# Reading a minibinder interface on an EthD domain-containing protein

A phenylalanine sits on a loop of this EthD domain-containing protein from Alphaproteobacteria, offering its ring to a 64-residue minibinder. Around it lie further loops and a helix rich in charged side chains. All structures and binding effects described here are computed, and none has been measured.

Target sequence: MTTVTVESIGVEAQPLAILDDFVPDPEGLRRFAMTADFAPALNHYPGVRADLPPSYLATQLPIVAAAAAEAFGRTGPIRVVDASFSIVSTPVGDLTIPQRLPHIDAFTEDRIALVHYLSPEGGDGTAFFRHRATGFETVDERRRDLFFRHLDTELRHRGPPPPGYLLGDTPLFECITTEPARYNRALLYRSWNLHSGAIAPDNALSANADDGRLTVTGFFSIG

Starting binder: MPKSVMEAYERHFDGVREKLDNHGDELTDDEFISLWNGALELLDRIYRRAAAGASEEELLELFN

Folding the sequences together gives this model.
Amino acid sequence: MTTVTVESIGVEAQPLAILDDFVPDPEGLRRFAMTADFAPALNHYPGVRADLPPSYLATQLPIVAAAAAEAFGRTGPIRVVDASFSIVSTPVGDLTIPQRLPHIDAFTEDRIALVHYLSPEGGDGTAFFRHRATGFETVDERRRDLFFRHLDTELRHRGPPPPGYLLGDTPLFECITTEPARYNRALLYRSWNLHSGAIAPDNALSANADDGRLTVTGFFSIG
Amino acid sequence: MPKSVMEAYERHFDGVREKLDNHGDELTDDEFISLWNGALELLDRIYRRAAAGASEEELLELFN
């Protein structure tokens, strides 16, 4: 039985929905993932992705809808923008500048992101950030021009971010919270939150579903 | 980093910024974010090639 907890992130008090026991059979889902065809992501995700079984969204979208109504007050039709298995696997030396910074997935309140953790060990989670120069914890349509202008200027003057997956505070961003991964936990949050995967330095970055950081990542528009 | 290369990057980014400022509302969020991330990926390539010993001329070729 899925349990839903809603927390507040930072001084902007953005909701974070935490859904424990998200699927009834996470072991079966992992076994399916072990047979899936993972390929390098074509977008900015630092790893590999594979197609979900068709039943995943059919079963889980009603649960996502209920949680989004509770946490965000969002109701109405759900459009799936994208959803896949995802394994963070890009070697540190291959990370690009956007992959070493917090990011935003969308600028409007209807866009909701899902991360569903499927690694039994747990560990790596999701971190949320405040941009120090602007104080922004979220970037919506009103803030985006100012935010990206500041960030461009900062990167030109300070140079590139340090190598490696983002961990904790940086000169440009304060980590305001980290939600740890738990097996079969899903997170829902607005896509306008500044966020990153919280990838441990000792993560082997395996691209294999059986020993990699297996997740489902989903992106929705609701209402 | 040679000043000429950073000036070329600034001109490139000014073009991206102008498109985002003037036409951003015509773009989907994904298109907007992709243009921004594309500029950062270019900056990343510039820094990587410079670290690998690319000449000023080789770096300027990254802009066309």

That ring is the target's Phe107. The binder's second helix runs from there to the target's loop around Leu95, while its first helix faces the charged helix. Each variant is built on the best design so far, the incumbent, and compared with it.

## Asp29Trp + Tyr47Leu

Q: What happens when both ends of the second helix's binding face change?

A: Asp29Trp + Tyr47Leu is strongly disfavored by the calculation. Binder Asp29 normally rests against target Ala106 and Phe107 and hydrogen-bonds to the Phe107 backbone, while binder Tyr47 meets target Pro160. The variant has no reliable bound model, and neither change can be singled out.

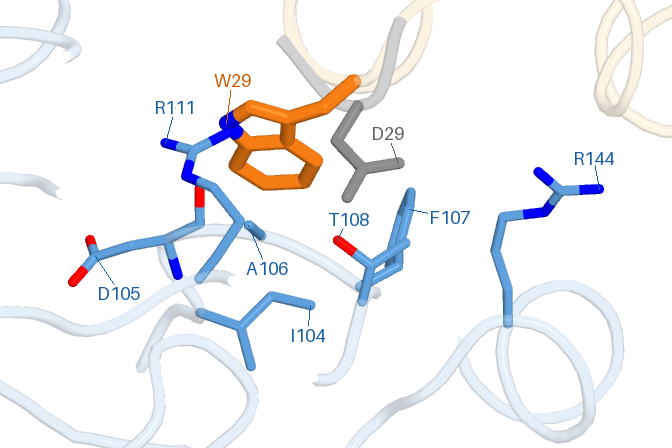
Asp29Trp near target Ala106 and Phe107, with the old side chain gray, the new one orange and target residues blue. Each close-up shows one of several predicted models, with close polar atoms joined by dashes; a bond that most other predictions lack is treated as absent in the text.

## Asp44Ile

Q: Can a hydrophobic side chain replace this second-helix aspartate?

A: Asp44Ile is a far poorer predicted binder. Binder Asp44 lies against target Thr96 and Ile97 and forms a salt bridge with Arg100. Isoleucine cannot pair with that charge, which may be why no convincing complex emerges.

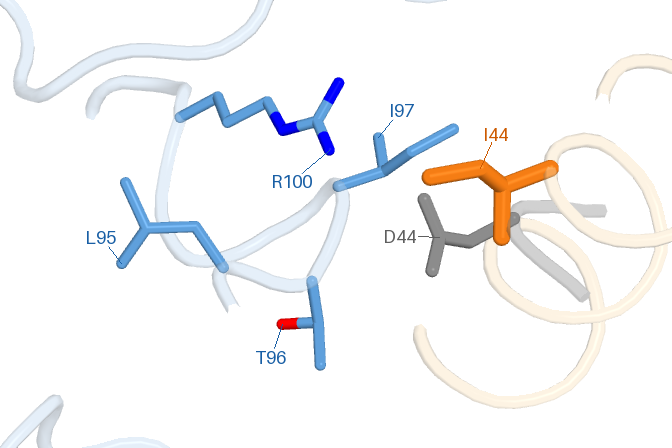
Asp44Ile beside target Thr96, Ile97 and Arg100.

## Glu10Arg + Arg48Ile

Q: What about reversing a charge on the first helix and removing one on the second?

A: Glu10Arg + Arg48Ile is expected to hurt. Binder Glu10's salt bridge to target Arg156 gives way to neighboring positive charges. Binder Arg48 hydrogen-bonds to the backbone of target Gly93 and Leu95, whereas isoleucine finds no lasting contact. Either loss could matter.

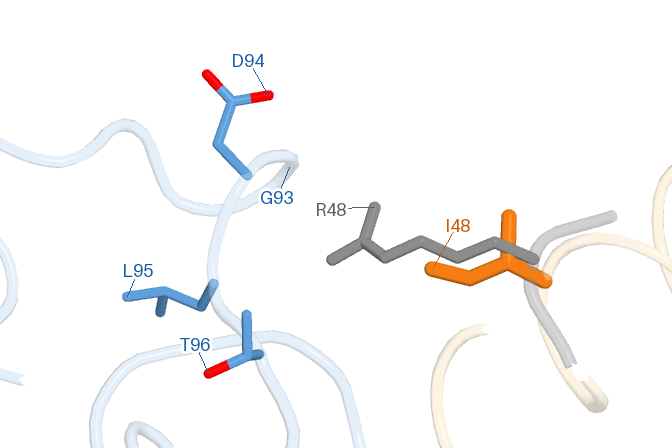
Arg48Ile beside target Gly93 and Leu95.

## Leu40Met

Q: Does a more flexible side chain suit the middle of the second helix?

A: The predicted effect of Leu40Met is neutral, so leucine stays. Both side chains contact target Ile97 and Pro98, suggesting that either can cover this nonpolar patch, although binder Glu41 loses its hold on target His44 and Pro98.

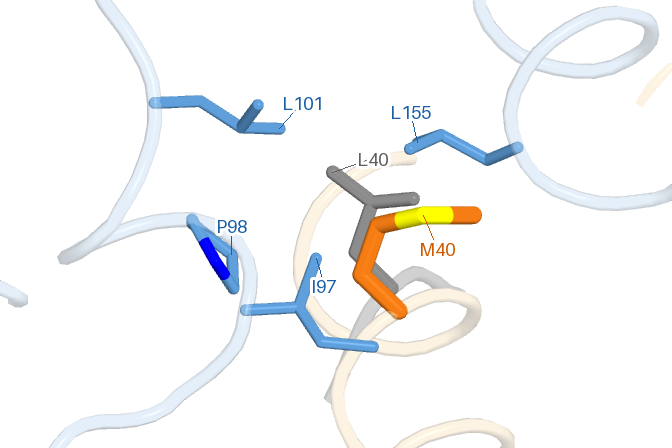
Leu40Met beside target Ile97 and Pro98.

## Asp29Leu + Phe32Val

Q: How do aliphatic side chains fare early in the second helix?

A: Asp29Leu + Phe32Val is expected to be a much weaker binder, and its placement is uncertain. Leucine cannot reproduce Asp29's hydrogen bond, and valine is much smaller than binder Phe32, which touches target Phe107, Arg144 and Phe148. Their separate costs are unknown.

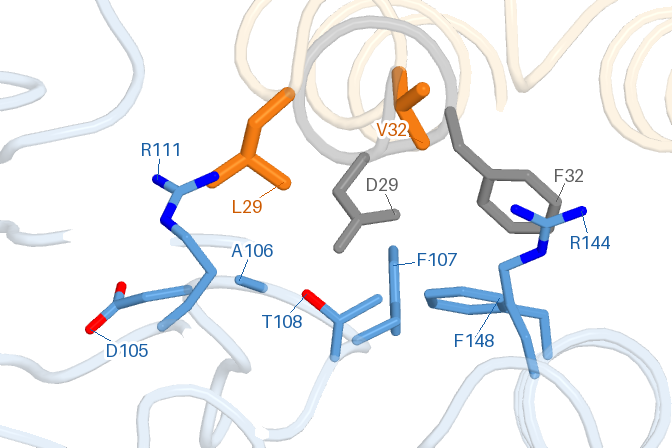
Asp29Leu + Phe32Val near target Phe107, Arg144 and Phe148.

## Phe32Ile

Q: What if position 32 alone changes, this time to isoleucine?

A: Phe32Ile is strongly favored by the calculation and becomes the incumbent. Of the ring's target partners, isoleucine keeps only Phe107. Elsewhere, binder Asp44 and Tyr47 gain hydrogen bonds to the backbone of target Ile97 and Leu155, respectively, while binder Asp21 and Asp25 lose salt bridges. Perhaps the smaller side chain lets the helix settle differently, since local contacts alone do not explain the gain.

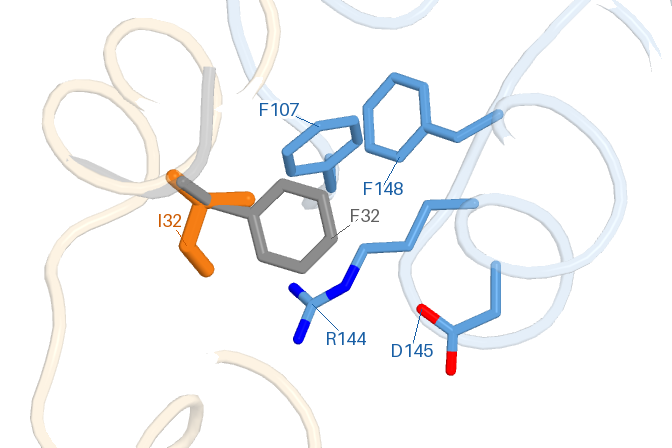
Phe32Ile among target Phe107, Arg144 and Phe148.

## Leu43Tyr

Q: Is there room for a ring at binder position 43?

A: Leu43Tyr is a poorer predicted binder. Leucine only grazes target Ile97 and Leu155, while tyrosine presses against both, reaches Arg156 and hydrogen-bonds to the Leu155 backbone. However, the hydrogen bonds just gained by binder Asp44 and Tyr47 disappear, suggesting that the ring makes its contacts at its neighbors' expense.

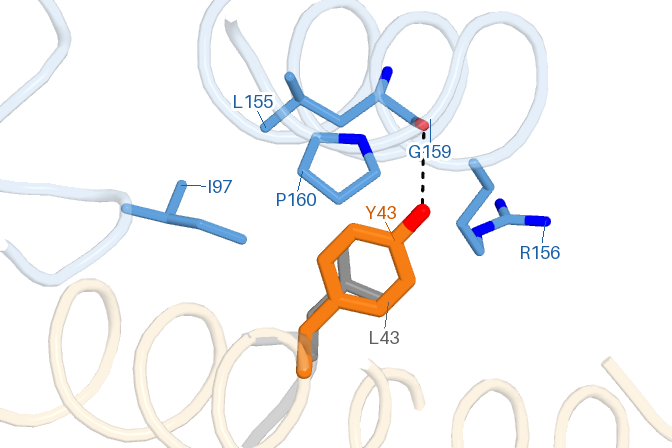
Leu43Tyr near target Ile97, Leu155 and Arg156.

## Glu41Tyr + Arg48Asp

Q: What do an added ring and a reversed charge do on the second helix?

A: Glu41Tyr + Arg48Asp has a negative predicted effect. Tyrosine contacts target Thr96 and Pro98 but lacks Glu41's hydrogen bond to target His44. Aspartate, short and unable to donate hydrogen bonds, loses Arg48's links to the target backbone. Both changes may contribute.

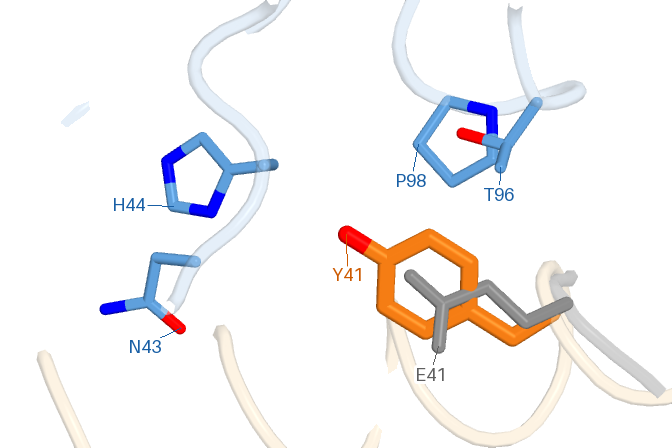
Glu41Tyr near target His44, Thr96 and Pro98.

## Tyr47Asp + Arg48Met

Q: Can these second-helix neighbors be exchanged together?

A: Tyr47Asp + Arg48Met is expected to hurt badly. In the incumbent, Tyr47 lies against target Gly159 and Pro160 and hydrogen-bonds to the backbone of Leu155 and Arg156. Aspartate merely brushes Pro160, and methionine replaces none of Arg48's bonds. Together, they probably loosen this end of the helix.

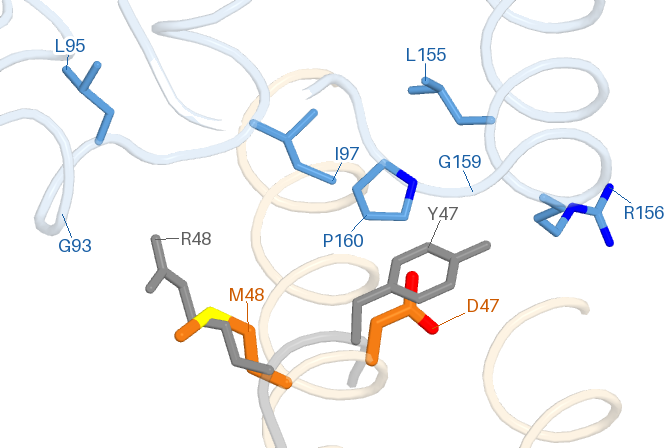
Tyr47Asp + Arg48Met near target Gly93, Leu95, Leu155 and Pro160.

## Tyr47Phe

Q: Does binder Tyr47 need its hydroxyl?

A: Tyr47Phe leaves predicted binding about level and is not kept. The hydrogen bonds vanish, but the ring still covers target Gly159 and Pro160 and now meets Ile97. Ring packing may matter more than the hydroxyl, though a new salt bridge from binder Arg17 to target Asp145 could be compensating.

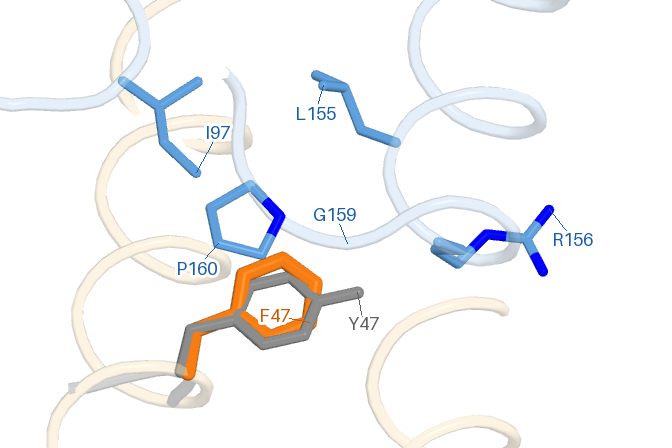
Tyr47Phe beside target Ile97, Gly159 and Pro160.

## Asp29Thr + Ile33Glu

Q: What if the negative charge moves one turn along the second helix?

A: The calculation strongly disfavors Asp29Thr + Ile33Glu, yielding no trustworthy complex. Binder Ile33 normally contacts target Asp105 and Phe107, where glutamate could bring repulsion and poorer packing. Every variant lacking Asp29 has fared badly, but each carries a second change.

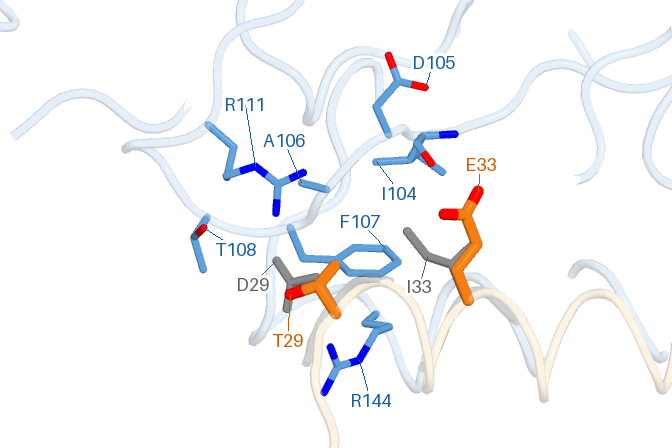
Asp29Thr + Ile33Glu near target Asp105, Ala106 and Phe107.

## Glu10Trp

Q: How does a large aromatic fare on the first helix?

A: Glu10Trp is expected to be a weaker binder. Tryptophan keeps glutamate's contact with target Arg156 and adds Leu155, but binder Met6 and Tyr9 lose touch with Arg156. Its bulk may disturb the surrounding fit.

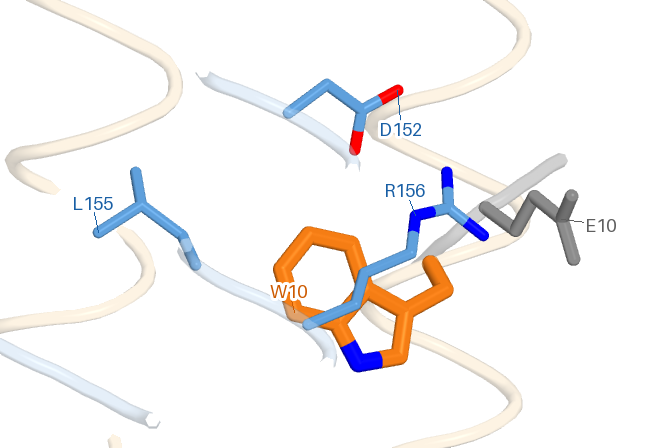
Glu10Trp beside target Leu155 and Arg156.

## Phe13Lys + Trp36Phe

Q: What follows from changing an aromatic on each helix?

A: Phe13Lys + Trp36Phe makes little predicted difference, and the incumbent stands. Lysine keeps Phe13's contact with target Asp152 and adds a salt bridge to it, but sits near positive Arg156. At binder position 36, phenylalanine retains target Phe148 and adds Arg144.

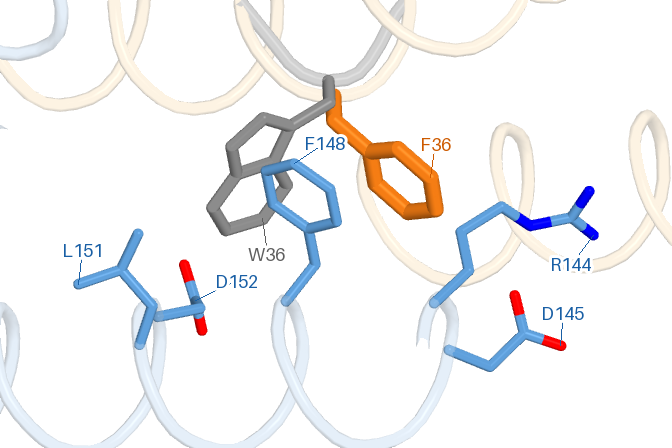
Trp36Phe near target Arg144, Asp145 and Phe148.

## Phe13Arg

Q: What does a positive charge at binder position 13 do alone?

A: Phe13Arg is expected neither to help nor to hurt, so phenylalanine remains. Like lysine, arginine pairs with target Asp152 while approaching Arg156. Attraction and repulsion may roughly cancel.

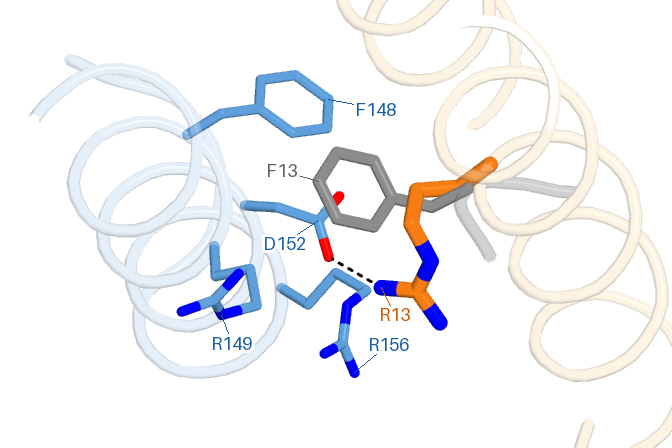
Phe13Arg beside target Asp152 and Arg156.

## Trp36Phe

Q: And the smaller ring at binder position 36 alone?

A: Trp36Phe is a better predicted binder and is carried forward. Tryptophan contacts target Phe148, whereas phenylalanine reaches both Phe148 and Arg144. Binder Glu10 and Arg17 also gain salt bridges to target Arg156 and Asp145, respectively. The smaller ring seems to fit better, and Lys13 may have masked that benefit in the paired variant.

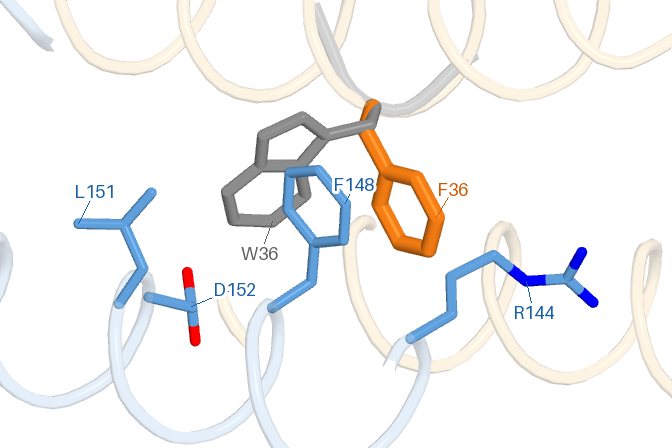
Trp36Phe near target Arg144, Phe148 and Leu151.

## Leu20Ile + Asp21Leu

Q: Do first-helix positions without lasting target contacts matter?

A: Leu20Ile + Asp21Leu has a positive predicted effect and becomes the incumbent. Binder Ile20 just brushes target Arg144, and binder Leu21 rests against target Asp145. Added packing, or removing a negative charge near Asp145, could be responsible, but neither change is tested alone.

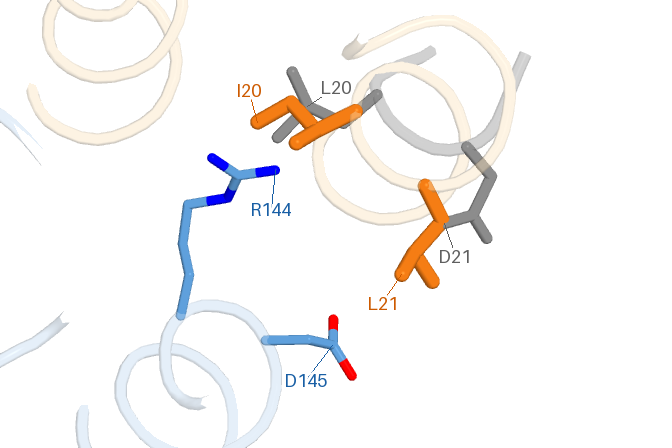
Leu20Ile + Asp21Leu beside target Arg144 and Asp145.

## What this target wants from a binder

The best design carries Leu20Ile + Asp21Leu + Phe32Ile + Trp36Phe and is a far better predicted binder than the start.

Final sequence: MPKSVMEAYERHFDGVREKILNHGDELTDDEIISLFNGALELLDRIYRRAAAGASEEELLELFN

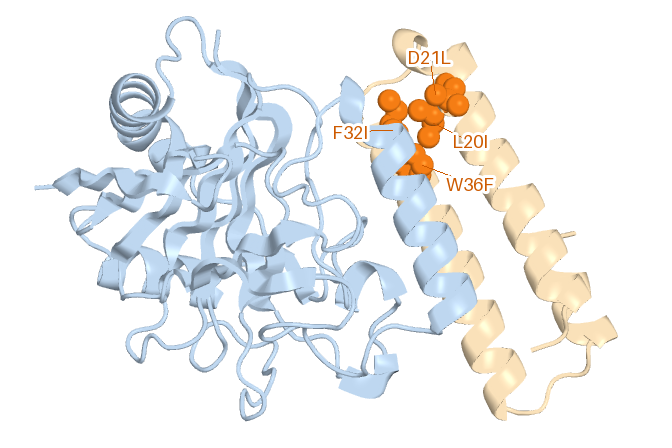
The final complex, with the target pale blue, the binder pale orange and side chains that differ from the start as orange spheres.

The predictions favor moderately sized hydrophobic side chains on the binder's second helix: isoleucine at 32 against target Phe107, and phenylalanine at 36 against target Arg144 and Phe148. Position 40 accepts leucine or methionine, and position 47 accepts tyrosine or phenylalanine beside target Pro160.

Among polar contacts, they most clearly favor binder Asp44 opposite target Arg100. Paired changes also support keeping binder Asp29, Glu41 and Arg48 for hydrogen bonding, and Ile33 for packing. On the first helix, Ile20 with Leu21 is preferred, while position 13 tolerates arginine.

The calculations argue against stripping out those polar contacts, and against adding tryptophan at 10 or tyrosine at 43, where a larger side chain gains contacts while its neighbors lose theirs.